Q: The target is the bacterial UPF0102 protein KC871_01170.

Its sequence is: MNTTQVGRQAEQAAVQWLLQNGYQIIDQNWQTRWCEIDIITKKANVIFFVEVRYRRNDAWGDGIDSITPRKLQQMQFAAELWLTQAKWSHDASLCAMAVAGQPPVVSAFIEL

The starting minibinder is: ESRRRFRFFDEPLEALVEALLREFIEAFKEGRRFKGDDDDDDDEEEEEEYQVLLELLAKYRRRRAAR

Backbone model:
């Protein structure tokens, strides 16, 4: 199984977990020429922008992806661009989802 | 904006949006959009992108002024 196939399986696991936990999937792999968002999802009138992080094994120490300040800034830009385009004025949050193992299993979902 | 926890980078993002808008203006002054041929959807997408950037810049400026 190549890296592209694993990445798709990890996103599929993330989407299934979100659906099972009451989230509505708004979009996947939203891109502009400047940025991208892995999953945009909604629950209880809040939009969640989800960065999916995959590791082949589940040996993450605290279950949280290490997201650099640079990555967090990129996520903020992408989220605010989408919110502006969609004219969404209610609550929104930046999130990360940790996916690990084979088969991929969601091990954490956190607000950043 | 009670639930938005990602406002830590407003100043650098305001500057980024200003730079992107300047790129649109410079391309317009040089006629590059017109040279991109008017018979496809690229012009409409660029106009939408420009308008979204204008709205986002206004949002950052309002947040800065409210401080």
């Amino acid at each position: 199984m190549n890296t592209t196939q694993v990445g798709r399986q990890a996103e599929q696991a993330a989407v299934q977990w979100l659906l099972q936990n009451g989230y509505q999937i708004i979009d996947q792999n939203w891109q502009t020429r400047w940025c991208e968002i892995d999953i945009i999802t909604k629950k209880a009138n809040v939009i969640f922008f989800v960065e999916v992080r995959y590791r082949r094994n589940d040996a993450w120490g605290d279950g949280i992806d290490s997201i650099t300040p640079r990555k967090l800034q990129q996520m903020q830009f992408a989220a605010e661009l989408w919110l502006t385009q969609a004219k969404w004025s209610h609550d929104a949050s930046l999130c990360a989802m940790a996916v690990a193992g084979q088969p991929p299993v969601v091990s954490a979902f956190i607000e950043l | 904006e009670s639930r938005r926890r990602f406002r830590f980078f407003d100043e650098p993002l305001e500057a980024l949006v200003e730079a992107l808008l300047r790129e649109f203006i410079e391309a317009f002054k040089e006629g590059r959009r017109f040279k991109g041929d008017d018979d496809d959807d690229d012009d409409e997408e660029e106009e939408e992108e420009y308008q979204v950037l204008l709205e986002l810049l206004a949002k950052y400026r309002r947040r800065r002024a409210a401080r």

A: Every structure here is a computed model of target and binder together, so the binding outcomes are predictions rather than measurements.

Q: Would changing the binder's leucine 13 to threonine weaken its binding?

A: Yes, predicted binding is far weaker. Leu13, in the binder's first helix, rests against the target's Gln73, Gln76 and Phe77, and with threonine the binder has no reliable placement. A shorter, more polar side chain probably covers this patch poorly. The starting design remains the baseline.

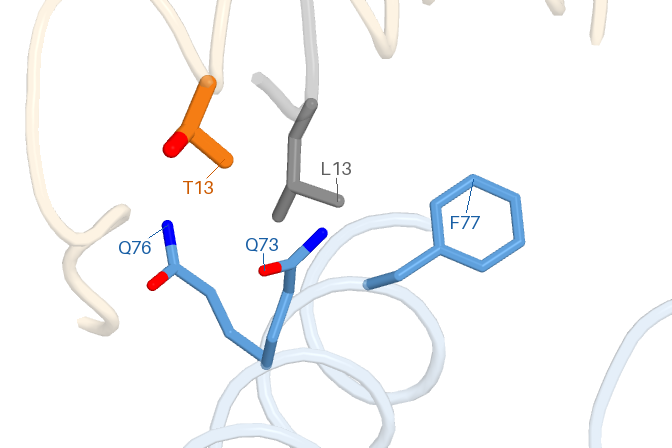
Binder leucine 13 to threonine is overlaid on the earlier pose, with the old side chain gray, the new one orange and target Gln73, Gln76 and Phe77 blue. Here and below, any dashes link polar atoms that lie close in one sampled model; the text goes by what most predictions agree on, which may be fewer bonds.

Q: Following arginine 4 to tryptophan and aspartate 10 to valine, how does the binder compare with the baseline?

A: It is predicted to bind much worse, so neither is kept. In the binder's opening loop, Arg4 hydrogen-bonds to the backbone of target Trp88. Trp4 instead lies against target Phe49, Ala79, Glu80, Leu83 and Ala92 through Leu94, while binder Phe6 loses its contacts with Glu80 and Ala92. In the first helix, Val10 gives up Asp10's hydrogen bond to target Gln76. Competition between the two rings, the missing bond or both could be responsible.

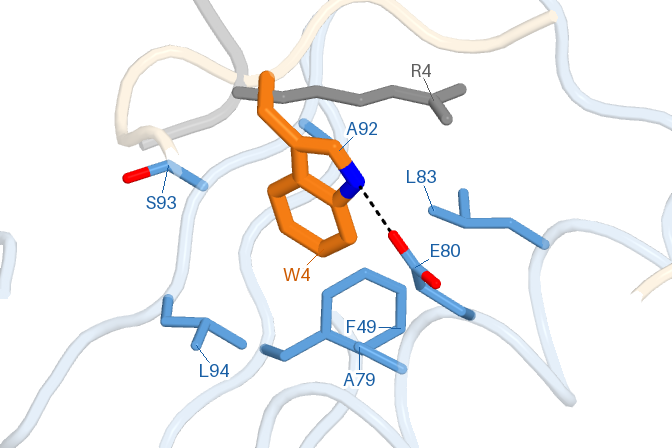
Binder arginine 4 to tryptophan is shown among target Phe49, Ala79, Glu80, Leu83 and Leu94.

Q: If the baseline acquires leucine 56 to alanine, which way would binding move?

A: Sharply downward, the prediction says. Leu56, in the second helix, fits against target Phe77, Glu80 and Leu81. With alanine no dependable complex emerges, plausibly because a methyl group cannot fill that space. Leucine stays.

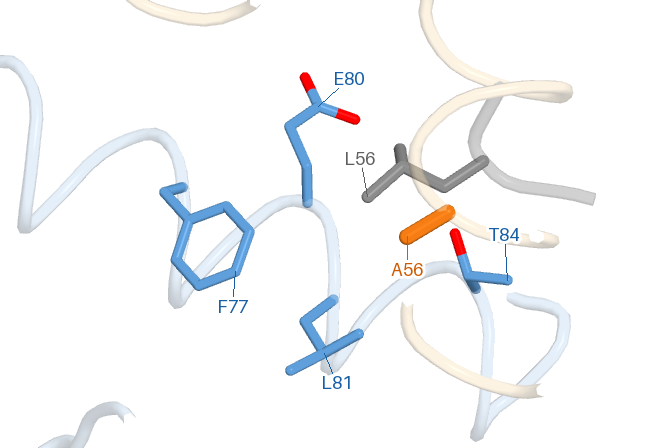
Binder leucine 56 to alanine appears beside target Phe77, Glu80, Leu81 and Thr84.

Q: Would the phenylalanine 9 to proline variant bind less well than the baseline?

A: No, it is expected to bind about as well, and the baseline stands. Phe9, in the loop just before the first helix, touches target Pro69, Leu72 and Gln73, and its backbone hydrogen-bonds to Gln76. Proline keeps none of this, and the binder also loses Asp10's bond to target Gln76 and Leu56's contact with target Phe77. However, binder Phe8 and Leu20 now reach target Gln73 and Phe77 respectively, which may compensate.

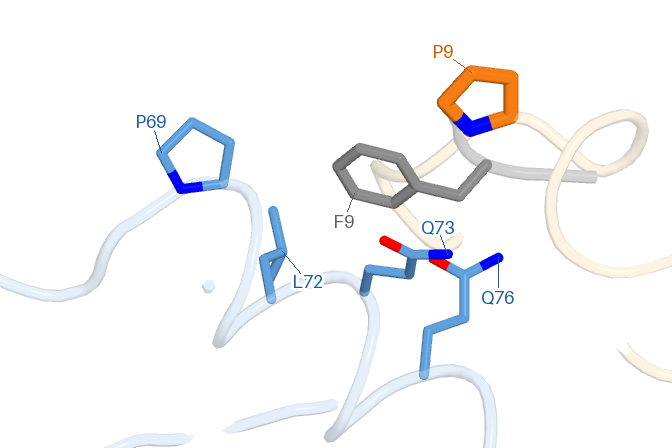
Binder phenylalanine 9 to proline is shown with target Pro69, Leu72, Gln73 and Gln76.

Q: After arginine 3 to aspartate, how does the binder compare?

A: Predicted binding is comparable, and the substitution is not adopted. Arg3 in the loop only grazes target Asp91 and Ala92, and aspartate makes no lasting contact. Charge seems to matter little at this peripheral position.

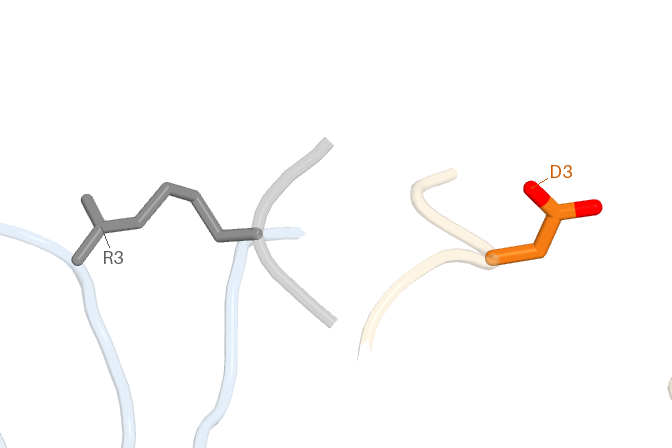
Binder arginine 3 to aspartate is shown with the old binder overlaid on the new pose and no target residue near enough to draw.

Q: Suppose the baseline takes arginine 3 to tyrosine together with leucine 13 to threonine. Where would binding go?

A: Far downward in the model, so both are dropped. Arg3 has only a glancing contact to lose, whereas Leu13 covers target Gln73, Gln76 and Phe77. The variant cannot be placed with confidence. Thr13 does that alone, so this says little about tyrosine.

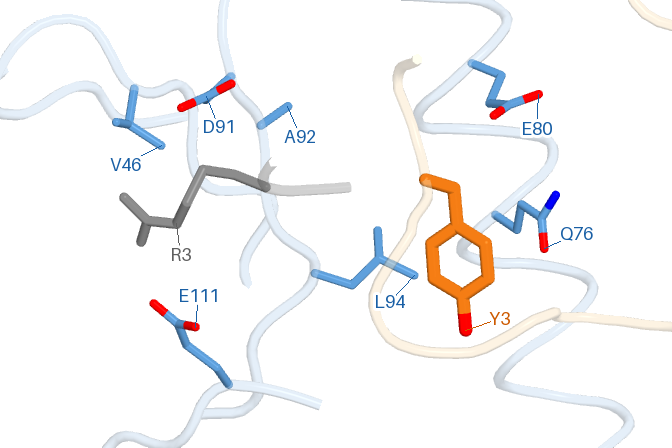
Binder arginine 3 to tyrosine is overlaid on the earlier pose near target Val46, Asp91, Ala92, Leu94 and Glu111.

Q: Would a variant with arginine 5 to lysine and leucine 16 to glutamate bind less well?

A: Yes, much less well by prediction, and it is set aside. Arg5 in the loop forms a salt bridge with target Glu111, and Leu16 in the first helix leans on target Phe77. The variant finds no convincing fit. Lysine preserves the positive charge, so a carboxylate beside the aromatic ring is the likelier cause, though neither substitution is tested alone.

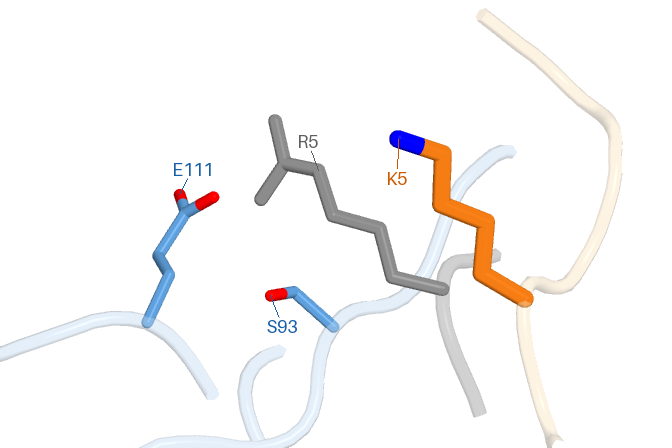
Binder arginine 5 to lysine is overlaid on the earlier pose beside target Ser93 and Glu111.

Q: Following arginine 5 to threonine and phenylalanine 6 to tryptophan, how does the binder compare?

A: It is predicted to bind better and becomes the baseline. Thr5 gives up the salt bridge to target Glu111 and has no steady partner. Its loop neighbor Phe6 contacts target Gln76, Glu80, Ala92, Ser93 and Leu94; Trp6 keeps all but Ser93 and adds Ala79 and Leu83. The larger ring may better fill the space between the target's helix and strand, but the gain belongs to the pair.

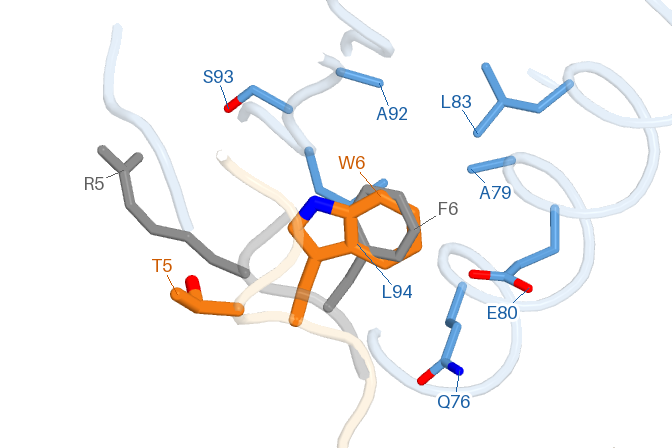
Binder phenylalanine 6 to tryptophan and arginine 5 to threonine appear with target Gln76, Ala79, Glu80, Leu83, Ala92 and Leu94.

Q: If this baseline acquires arginine 7 to alanine and leucine 56 to phenylalanine, which way would binding move?

A: A steep fall is predicted, so neither carries forward. Arg7 in the loop only brushes target Gln76 and Glu80, while Leu56 sits against Phe77, Glu80 and Leu81. No trustworthy arrangement emerges for the variant. The rigid ring may fit poorly where leucine sits, although losing arginine could contribute.

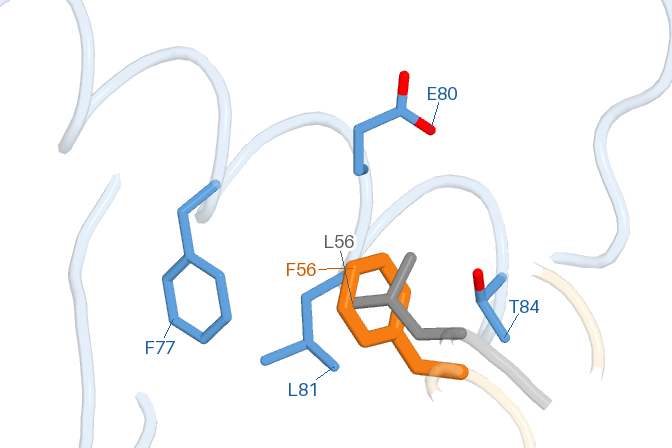
Binder leucine 56 to phenylalanine is shown against target Phe77, Glu80, Leu81 and Thr84.

Q: Would the glutamate 14 to threonine variant bind less well?

A: Yes, computed binding is far worse, and glutamate stays. Glu14 in the first helix has no steady target contact, yet the variant's position on the target becomes uncertain. The contacts do not explain this. Threonine's lower preference for helices is one possibility.

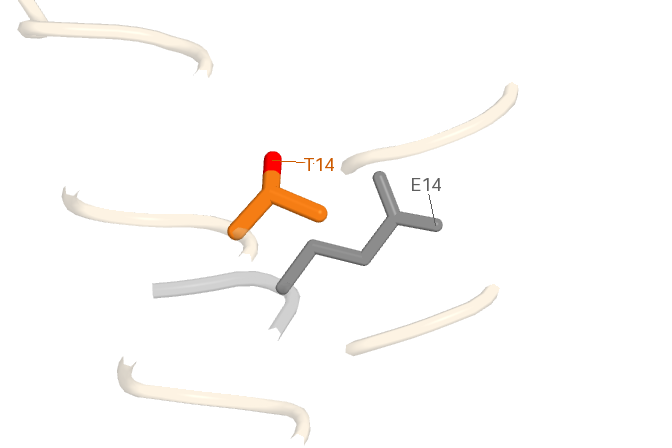
Binder glutamate 14 to threonine is shown with no target residue close enough to draw.

Q: With arginine 3 to proline and phenylalanine 9 to serine, how does the binder fare?

A: Much worse in the prediction, leaving the baseline unchanged. Pro3 loses Arg3's faint contact with target Asp91 and Ala92. Ser9 merely skims target Gln76, where Phe9 bonds to it and also covers Pro69, Leu72 and Gln73. Binder Asp10 and Pro12 lose target Gln76 and Gln73 respectively. Binder Trp6 and Phe8 gain contacts, but apparently too little to offset the losses around the start of the first helix.

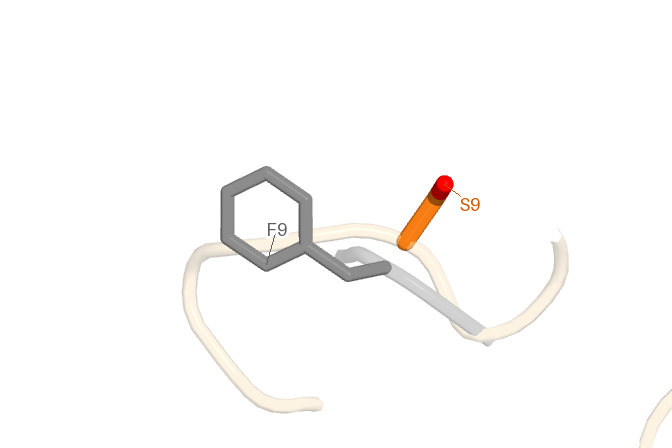
Binder phenylalanine 9 to serine is shown with the old binder overlaid on the new pose and no target residue within drawing range.

Q: Where would binding go with serine 2 to valine and tyrosine 60 to methionine?

A: Well downward, according to the model, so both are discarded. Ser2 in the loop lightly touches target Asp91, and valine adds only faint contacts with Ala92, Ser93 and Glu111. In the second helix, Met60 loses Tyr60's packing against target Glu80. Binder Trp6 and Leu13 gain contacts, but Phe8, Phe9 and Pro12 lose theirs with target Gln76, Pro69 and Gln73 respectively. The binder seems to shift, and either substitution could be the cause.

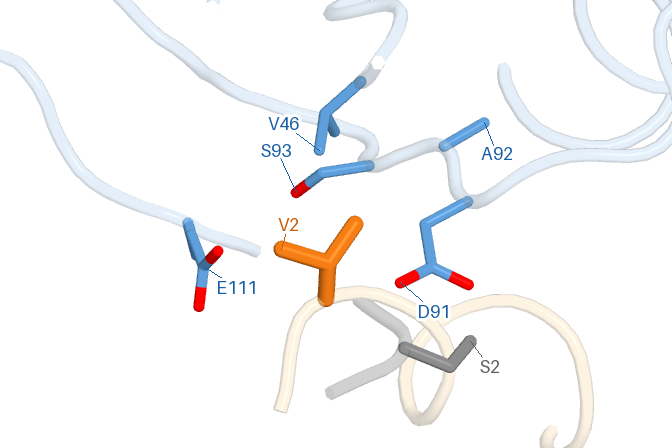
Binder serine 2 to valine appears near target Asp91, Ala92, Ser93 and Glu111, with the old binder overlaid on the new pose.

Q: Would the leucine 13 to isoleucine variant bind less well?

A: Yes, it is predicted to bind less well, so leucine remains. Ile13 touches the same target Gln73, Gln76 and Phe77, but binder Trp6 loses target Ala79. Isoleucine and threonine both branch next to the backbone, which may suit this helical site poorly. Isoleucine's hydrophobic bulk could explain its milder penalty.

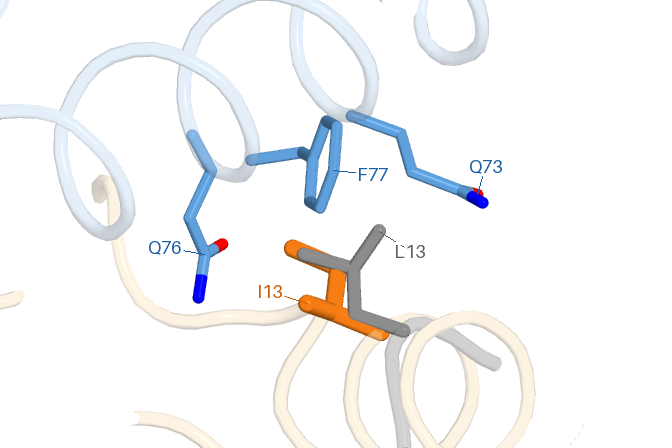
Binder leucine 13 to isoleucine is shown against target Gln73, Gln76 and Phe77.

Q: Following phenylalanine 9 to glutamate, how does the binder compare?

A: Its modeled binding is far worse, and the baseline holds. Glu9 abandons the ring's contacts with target Pro69, Leu72 and Gln73 and hardly reaches Gln76. Binder Phe8 and Asp10 lose their hydrogen bonds to target Gln76, and binder Pro12 leaves Gln73. This is despite new backbone bonds from Arg3 and Thr5 to target Ala92 and a salt bridge from Arg4 to target Glu80. Since proline is tolerated on the earlier baseline, this position may need a nonpolar or shape-restricting residue more than an aromatic one.

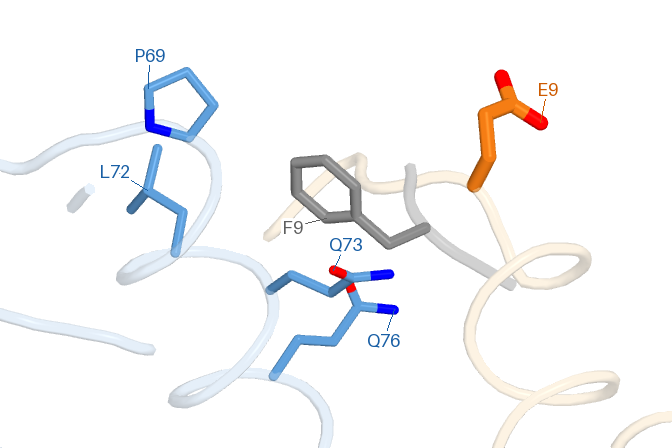
Binder phenylalanine 9 to glutamate appears with target Pro69, Leu72, Gln73 and Gln76.

Q: If the baseline acquires leucine 13 to proline and glutamate 49 to aspartate, which way would binding move?

A: A large drop is expected, and neither is retained. Leu13 covers the patch around target Phe77, while Glu49 in the second helix pairs with target Arg33 and lies against Trp34. The variant has no well-defined bound position. Proline may distort the first helix and aspartate may be too short for its partners, but the effects cannot be separated.

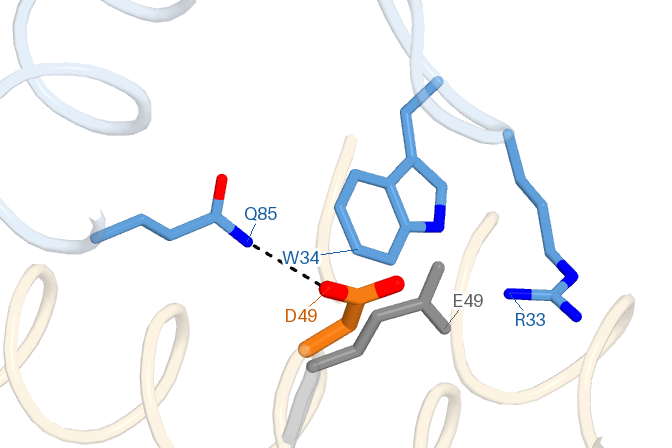
Binder glutamate 49 to aspartate is shown near target Arg33, Trp34 and Gln85.

Q: Would a variant with arginine 7 to methionine and leucine 56 to arginine bind less well?

A: Yes, predicted binding is far poorer, so the baseline is kept. Arg7's contact with target Gln76 and Glu80 is slight, while Leu56 nestles against Phe77, Glu80 and Leu81. The variant yields no credible complex. Together with the alanine and phenylalanine variants, this suggests that position 56 needs leucine's size and nonpolar character, although Met7 may share the blame.

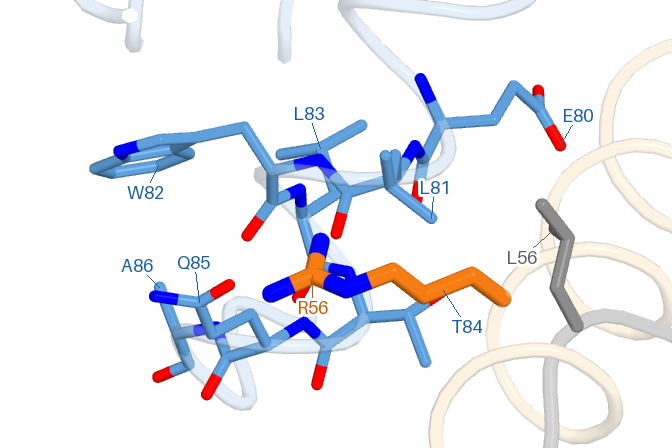
Binder leucine 56 to arginine is overlaid on the earlier pose beside target Glu80 through Ala86.

Q: Following arginine 4 to alanine, how does the binder compare?

A: It is predicted to bind better and becomes the baseline. By this stage Arg4 has no steady target contact, and neither does alanine. Elsewhere, binder Phe9 stops packing against target Gln76 but keeps its backbone bond. The contacts do not account for the gain; trimming an unpaired charge from an arginine-rich loop might help.

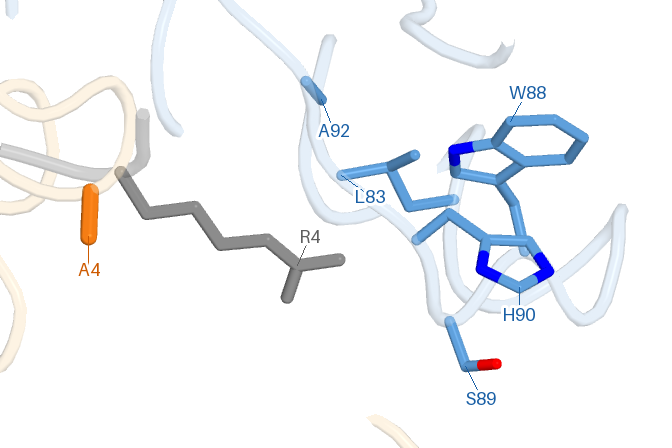
Binder arginine 4 to alanine appears near target Leu83, Trp88, Ser89, His90 and Ala92.

Q: Which design comes out best overall?

A: The one carrying arginine 4 to alanine, arginine 5 to threonine and phenylalanine 6 to tryptophan. It is predicted to bind better than the starting design, with a confidently modeled interface.

Its sequence is: ESRATWRFFDEPLEALVEALLREFIEAFKEGRRFKGDDDDDDDEEEEEEYQVLLELLAKYRRRRAAR

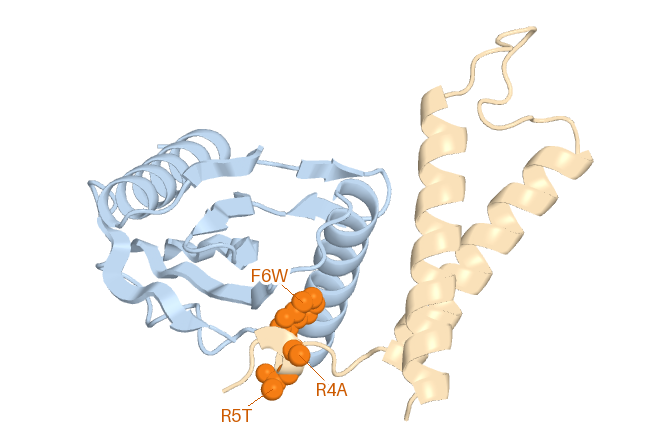
The final complex shows the target in pale blue and the binder in pale orange, with side chains that differ from the start as orange spheres.

Q: What does this target want from a binder?

A: The predictions favor leucines at binder positions 13 and 56, against the target helix bearing Phe77 and Leu81. In the loop they favor tryptophan at 6, lodged between that helix and target Ala92 through Leu94, together with threonine at 5 and alanine at 4. Binder Phe9 covers target Pro69, Leu72 and Gln73, while Asp10 and the backbones of Phe8 and Phe9 hydrogen-bond to target Gln76.

Other modeled contacts are not tested individually. Binder Leu16 and Val52 extend the nonpolar face, Leu20, Phe24 and Leu53 gather around target Trp34, and binder Tyr60 rests on target Glu80. Salt bridges join binder Glu49 to target Arg33, binder Glu55 to target Lys87, and binder Arg7 and Arg63 to target Glu80.

Within the binder, the predictions argue against branching near the backbone at 13, a small side chain at 56, glutamate at 9 and threonine at 14, even though that last position makes no steady contact. Paired substitutions also cast doubt on serine at 9, proline at 13, a charge at 16, an aromatic or charged residue at 56, and a large ring at 4 competing for the space that position 6 fills.